# Antibody substitutions against a halobacterial output domain

The binder covers a largely helical surface, where hydrophobic side chains lie among acidic ones, on a halobacterial output domain-containing protein from Haloferacales.

Target: MKTHTFDWKSGSEPSVAIVTAVADTVDKSPSLLPPLQQYIEVDSIDTLLLDSAENGRVIQLSFTYAKTDVTVTSDGYGVVEYGP

Starting antibody Fv: VH: DVQLQESGPSLVKPSQTLSLTCSVTGDSDPRIDWSWIRKFPGNRLEYMGYVAYVGILKYNPSLKSRISITRDTSKNQYYLDLNSVTTEDTATYYCANRNGDYWGQGTLVTVSA VL: DIVLTQSPATLSVTPGNSVSLSCRASQSVYSRLHWYQQKSHESPRLLIKYASTLESGIPSRFSGSGSGTDFTLSINSVETEDFGMYFCQQSRQSPRTFGGGTKLEIK

Folding the sequences together gives this model.
Amino acid sequence: MKTHTFDWKSGSEPSVAIVTAVADTVDKSPSLLPPLQQYIEVDSIDTLLLDSAENGRVIQLSFTYAKTDVTVTSDGYGVVEYGP
Amino acid sequence: DVQLQESGPSLVKPSQTLSLTCSVTGDSDPRIDWSWIRKFPGNRLEYMGYVAYVGILKYNPSLKSRISITRDTSKNQYYLDLNSVTTEDTATYYCANRNGDYWGQGTLVTVSA
Amino acid sequence: DIVLTQSPATLSVTPGNSVSLSCRASQSVYSRLHWYQQKSHESPRLLIKYASTLESGIPSRFSGSGSGTDFTLSINSVETEDFGMYFCQQSRQSPRTFGGGTKLEIK
């Protein structure tokens, strides 16, 4: 079991931070991961997280991507969990 | 210092594909997202789309059926293909990073018979 | 799409005077509104990011304010190099969109 925490507010859009964190967790280049846009509505997720962070709304999103479990929260952080 | 240069044809016939290259030189962070923007006659700007460094693509929905943005990271080059052009695609085309710090000089592309 | 409406379309000013340029969004963009300058035959230049943050290397006579739907770019004591086009751009929602621009010209 690998667990990787990441910050999605300090850089690019949340979706970019998610792919970066998953790539780091599974020790692969981002180019070797399945395209995130095939699994979730990337534009909608980015807008939702950024709006919620601006509004102070508390939300949490969880989904599976590239055999990892991803959780992101409107406080600007996320967690990637990988492996048995 | 980062420099961007657009290259490609200045004249394209209707129904053909417009293909442009953005070449990036200088000391650049590989974690930068690269975008294409165009300026129509009459000073209207349109954000066409971008490719994130991790491979995420975001296209303007008005262009989604016609646009392709790709890259070759080994050459530090980013590409725009716009299919089935009409005279309404005549514009100056820019490449830029997503946050707008770096812009190419722009290249005028005219679509006419 | 989020529509950005800039006013006035043209603003004539004598150098040394101060001006304000308006950008109104069709729906809230929070603070994700940016300002660009474009002079004749040049590429756009980022001036203000996130409504009010001055980009590195931009003179302090430029400032931005606003949030939600109403935004203002202010130029204190306009200089001759400031004449040109000014665009606002939102990054709250895809597709990113630009305003129609304000032309700042010498009176």

H: and L: mark heavy- and light-chain residues, numbered sequentially along each chain; unprefixed residues are the target's. All structures and binding effects here are computed, with nothing measured. Each round modifies the parent, the best design so far.

## Round 1: H:D33N, H:Y50W

Is this variant better, worse or the same as the parent?

Result: Better, by prediction, so both substitutions carry forward. In CDR-H1, aspartate only grazes S12 and V16, whereas asparagine hydrogen-bonds to S12. In CDR-H2, tryptophan trades tyrosine's hydrogen bond to E13 for packing against E13 and V16. Shedding negative charge and adding a broader ring may both suit this surface.

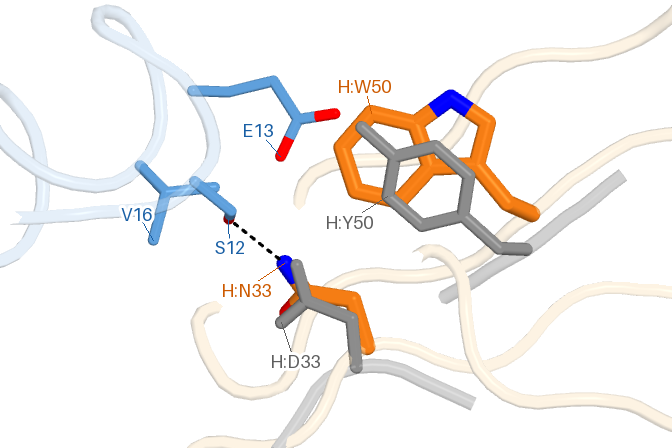
H:Y50W and H:D33N beside S12, E13 and V16, with old side chains gray, new ones orange and target residues blue. The close-ups each come from a single predicted structure, whose polar contacts are dashed; the discussion ignores those that don't recur across predictions.

## Round 2: H:N33Y, H:W50Y, L:R92S

Would dropping this trio mean missing a better binder?

Result: No, predicted binding falls sharply. The changes remove the side chains that bond to S12, cover E13 and V16, and form a salt bridge from CDR-L3 to D51. No reliable pose emerges to show which matters.

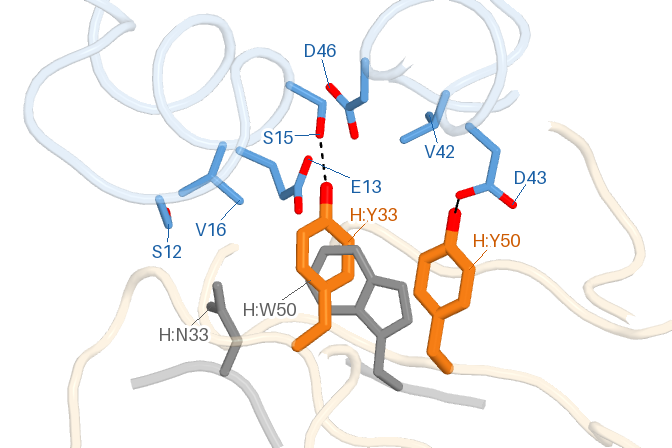
H:N33Y and H:W50Y with target residues including S12, E13 and V16.

## Round 3: L:Q93K

Could L:Q93K boost binding?

Result: No, predicted binding stays about level, and the parent stands. This CDR-L3 position goes from brushing T47 to resting against it, but the lysine finds no acidic partner.

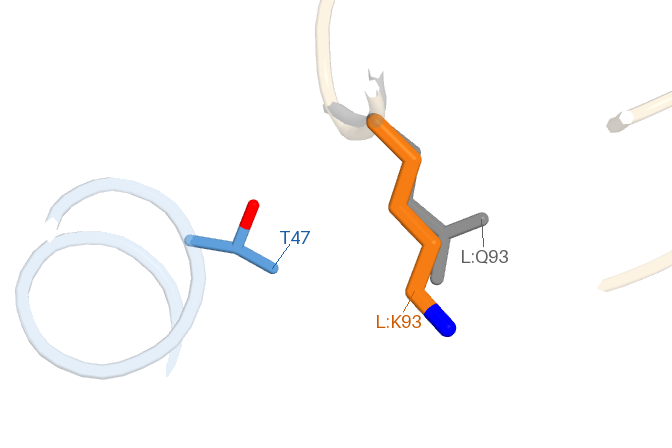
L:Q93K beside T47.

## Round 4: H:K58S, L:R32A

Which way does affinity move with this pair?

Result: Steeply downward, by prediction. In the parent, H:K58 in CDR-H2 pairs with D43, and L:R32 in CDR-L1 with D51 and E54. The variant cannot be placed reliably, plausibly because short, neutral replacements leave those acids unpartnered.

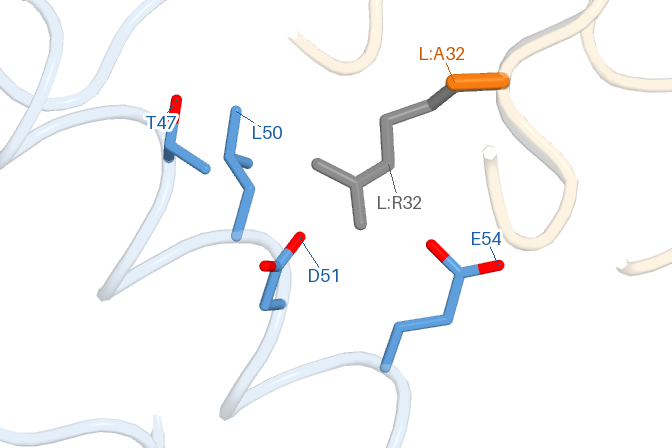
L:R32A laid onto the parent's pose, with T47, L50, D51 and E54.

## Round 5: L:Y30K, L:S31Y, L:S94N

Is this combination neutral for binding?

Result: No, it is predicted to be very detrimental. The parent hydrogen-bonds to N55 through L:Y30 and E54 through L:S31, both in CDR-L1, and to D43 through L:S94 in CDR-L3. The variant's placement is too uncertain to assign blame.

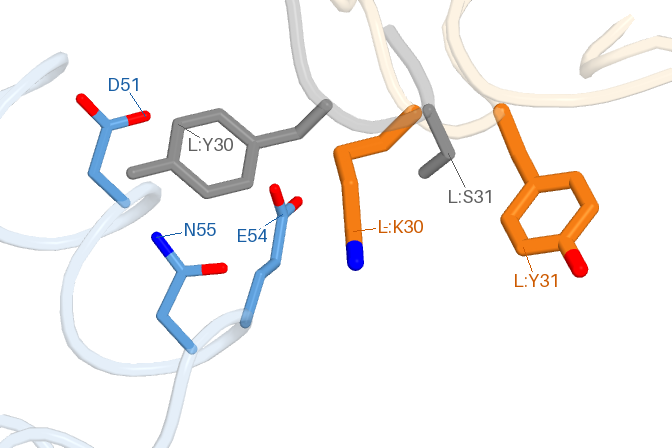
L:Y30K and L:S31Y with D51, E54 and N55.

## Round 6: H:N33S, H:W50Y, H:G55N

How does this variant compare with the parent?

Result: It is predicted to be far worse, with no dependable pose. As in round 2, H:N33 and H:W50 are replaced together, hinting that their contacts matter. However, the change at H:G55, which skims Q37 from CDR-H2, could also contribute.

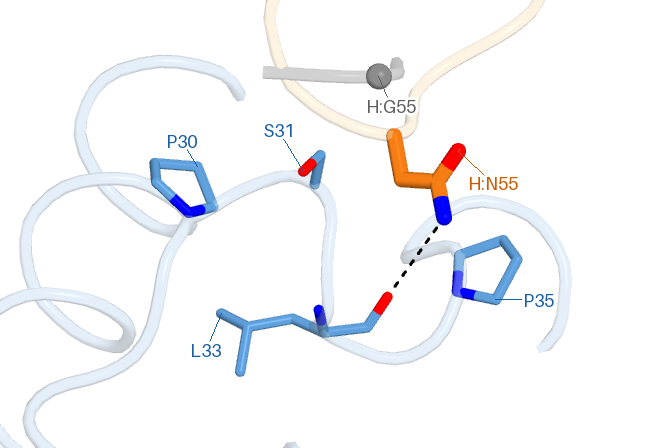
H:G55N with the target's P30, S31, L33 and P35.

## Round 7: H:I56N

I'm tempted to drop H:I56N. Would I miss a better binder?

Result: No, expected binding declines severely. This CDR-H2 isoleucine nestles against S15, V16 and V19, and replacing it alone leaves no credible pose. A polar amide probably suits this hydrophobic patch poorly.

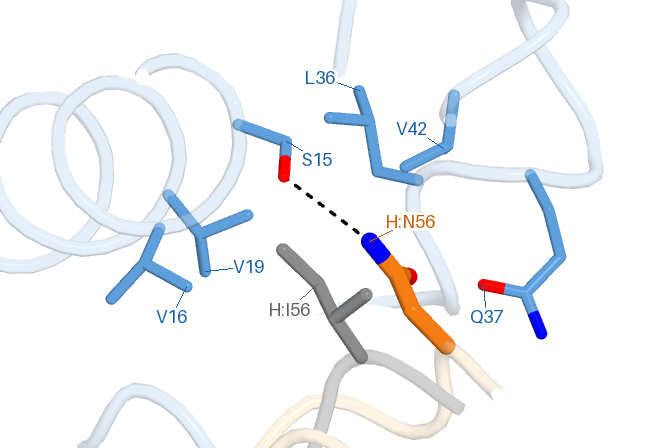
H:I56N with target residues including S15, V16 and V19.

## Round 8: H:P30S, H:L57Y, H:R98L

Could these substitutions strengthen binding?

Result: Yes, predicted binding improves, and all three carry forward. In CDR-H3, leucine still touches E13 but gives up arginine's salt bridge. Position H:30 in CDR-H1 stays clear of the target, and H:57 in CDR-H2 still just grazes Q37. Elsewhere, H:K58 gains a salt bridge to E13 and H:R31 to D24, while L:S94 loses its bond to D43 and L:R92 its bond to T47. Rearranged charge pairing may explain the gain, but no substitution is isolated.

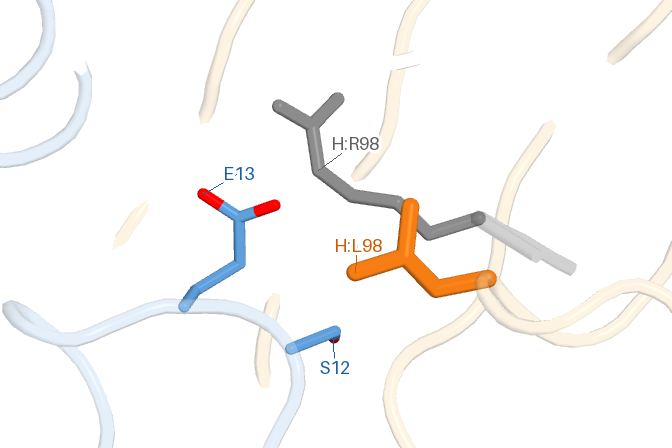
H:R98L beside S12 and E13.

## Round 9: L:S94T

Where does affinity go with L:S94T?

Result: Upward, by prediction, making this the new parent. Serine now scarcely reaches D43, whereas threonine hydrogen-bonds to it. The added methyl group may help orient the hydroxyl.

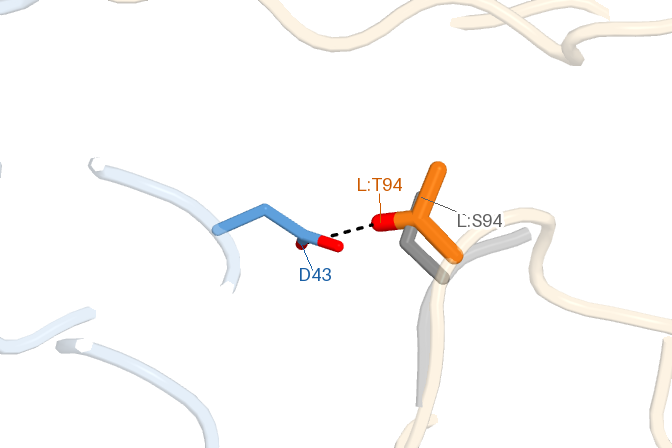
L:S94T beside D43.

## Round 10: L:Y30M

Is L:Y30M a neutral change?

Result: No, it is predicted to do great harm. Tyrosine lies across D51, E54 and N55 and hydrogen-bonds to N55; methionine keeps only E54. Despite new bonds elsewhere, the L:S31 bonds to E54 and the L:R32 bridge to D51 disappear, suggesting that tyrosine steadies the loop's position.

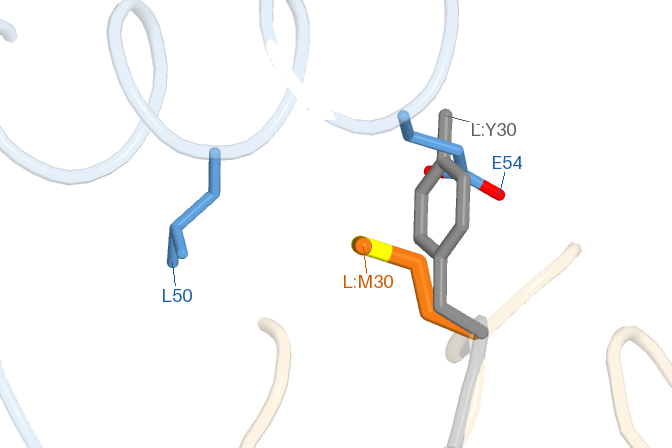
L:Y30M with L50 and E54, the old binder laid onto the new pose.

## Round 11: L:Y30T

Is L:Y30T better, worse or the same?

Result: Far worse, by prediction. Threonine also touches only E54, and the same neighboring bonds vanish. A hydroxyl apparently cannot serve without the ring's reach and breadth.

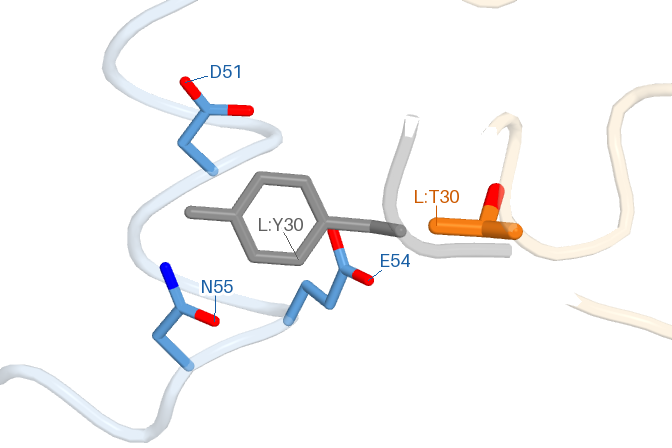
L:Y30T with D51, E54 and N55.

## Round 12: L:S31A

Would discarding L:S31A mean overlooking a better binder?

Result: No, predicted binding declines. Serine hydrogen-bonds to E54 through both backbone and side chain, while alanine makes no lasting contact. L:R32 also loses its bridges to D51 and E54, so the hydroxyl may support a wider network.

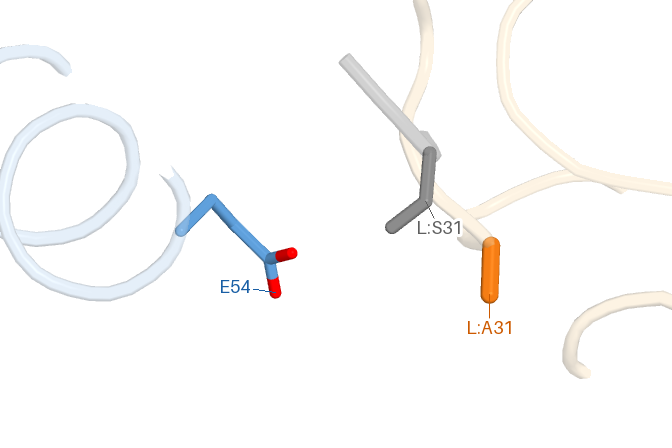
L:S31A beside E54.

## Round 13: H:Y53N, L:S31A

Could this pair boost binding?

Result: No, it is expected to reduce binding. In CDR-H2, the shorter asparagine loses tyrosine's hydrogen bond to T20, and alanine merely brushes E54. Since L:S31A hurts alone, the cost of H:Y53N is unclear.

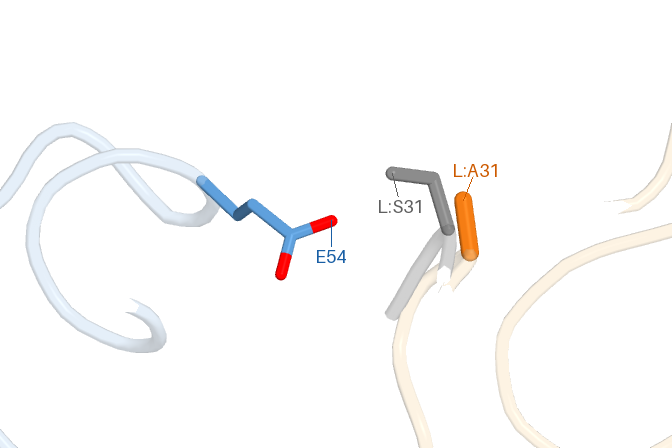
L:S31A, from the paired variant, beside E54.

## Round 14: H:A52R, H:Y57F, L:Y30F

In which direction does affinity shift with this trio?

Result: Far downward, by prediction, without a trustworthy pose. Arginine could crowd V16, which the small H:A52 touches from CDR-H2. The phenylalanines remove hydroxyls from H:Y57, against Q37, and L:Y30, bonded to N55. These effects cannot be separated.

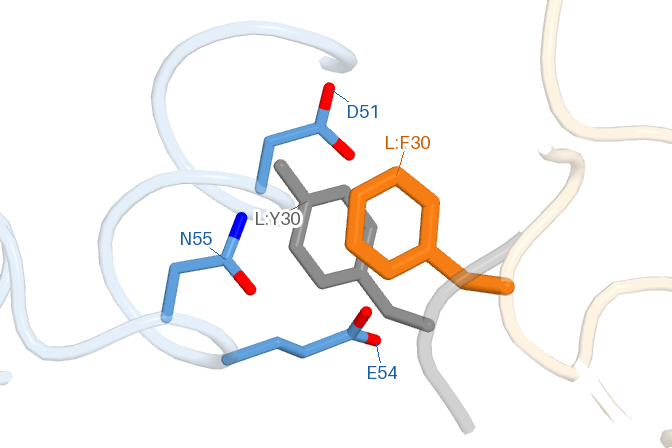
L:Y30F with D51, E54 and N55.

## Round 15: H:V54T, H:I56S, L:Y30G

Are these substitutions neutral together?

Result: No, the predicted loss is large. In CDR-H2, threonine keeps valine's contacts with V19 and P30 but loses V16. Serine only skims V19 and Q37, where isoleucine spans S15, V16, V19, L36 and V42. Glycine hardly reaches E54. Both the hydrophobic patch and the acidic helix lose cover, which probably explains the decline.

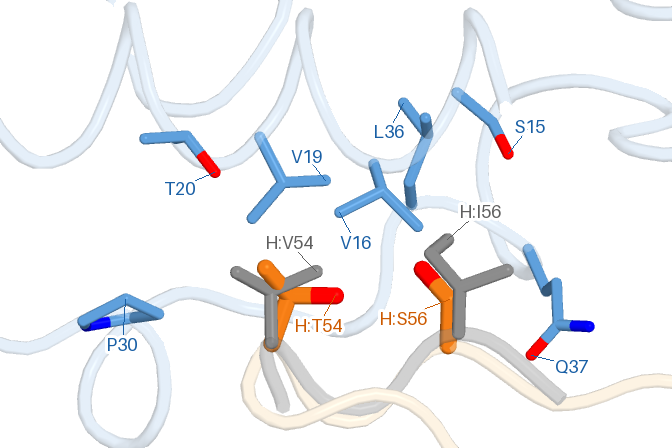
H:I56S and H:V54T with target residues including V16, V19, P30 and L36.

## Round 16: H:R31F, H:L98R, L:Y30K

Does this variant bind better, worse or the same?

Result: Far worse, by prediction, and its pose is unresolved. Phenylalanine cannot keep the CDR-H1 salt bridge to D24, arginine returns where leucine grazes S12 and E13, and L:Y30 is replaced again. Their individual shares are unknown.

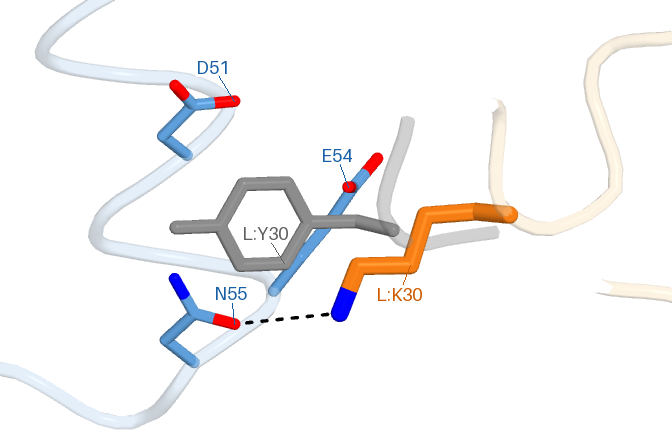
L:Y30K with D51, E54 and N55.

## Round 17: H:Y53R, L:R32V

If I drop this pair, do I miss a better binder?

Result: No, predicted binding is much weaker. Arginine at H:53 loses the T20 bond and only brushes P30. Valine at L:32 gives up packing against L50 and salt bridges to D51 and E54, and L:S31 loses hold of E54. Lost charge pairing is a plausible contributor.

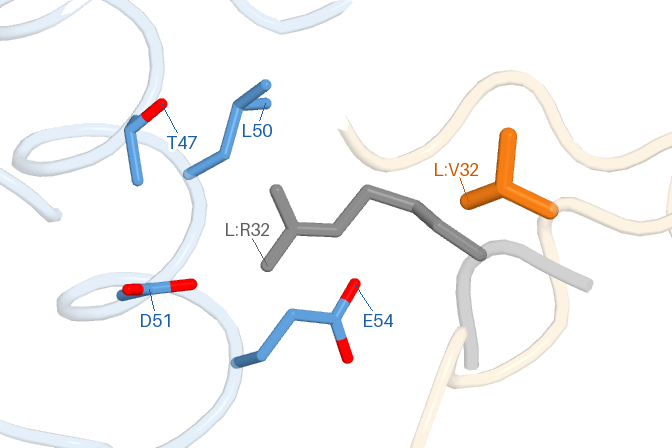
L:R32V with T47, L50, D51 and E54.

## The resulting design

The best design comes from round 9 and carries H:P30S, H:D33N, H:Y50W, H:L57Y, H:R98L and L:S94T. It is predicted to bind far better than the start, with moderate confidence in the modelled interface.

Final sequence: VH: DVQLQESGPSLVKPSQTLSLTCSVTGDSDSRINWSWIRKFPGNRLEYMGWVAYVGIYKYNPSLKSRISITRDTSKNQYYLDLNSVTTEDTATYYCANLNGDYWGQGTLVTVSA VL: DIVLTQSPATLSVTPGNSVSLSCRASQSVYSRLHWYQQKSHESPRLLIKYASTLESGIPSRFSGSGSGTDFTLSINSVETEDFGMYFCQQSRQTPRTFGGGTKLEIK

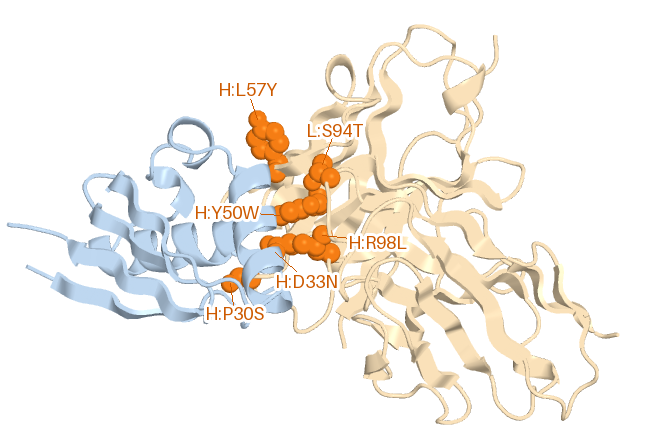
The final complex, with the target pale blue, the binder pale orange and side chains that differ from the start as orange spheres.

## What does this target want from a binder?

The predictions favor hydrophobic CDR-H2 side chains over the patch around V16 and V19. Isoleucine at H:56 has the clearest support, accompanied by H:W50, H:V54 and a small H:A52.

They also favor positive charges placed to meet the surrounding acids: H:R31 at D24, H:K58 at E13, D43 and D46, L:R32 at D51 and E54, L:R92 at D51, and L:R96 at E13. This evidence comes from contacts and combined substitutions, and an unpaired lysine at L:93 adds no evident benefit.

Hydroxyl-bearing residues complete the interface: L:Y30 along D51, E54 and N55, L:S31 at E54, L:T94 at D43 and, less certainly, H:Y53 at T20. The predictions argue against making H:56 polar, replacing L:Y30, removing the L:S31 hydroxyl or trading L:R32 for a short, neutral side chain.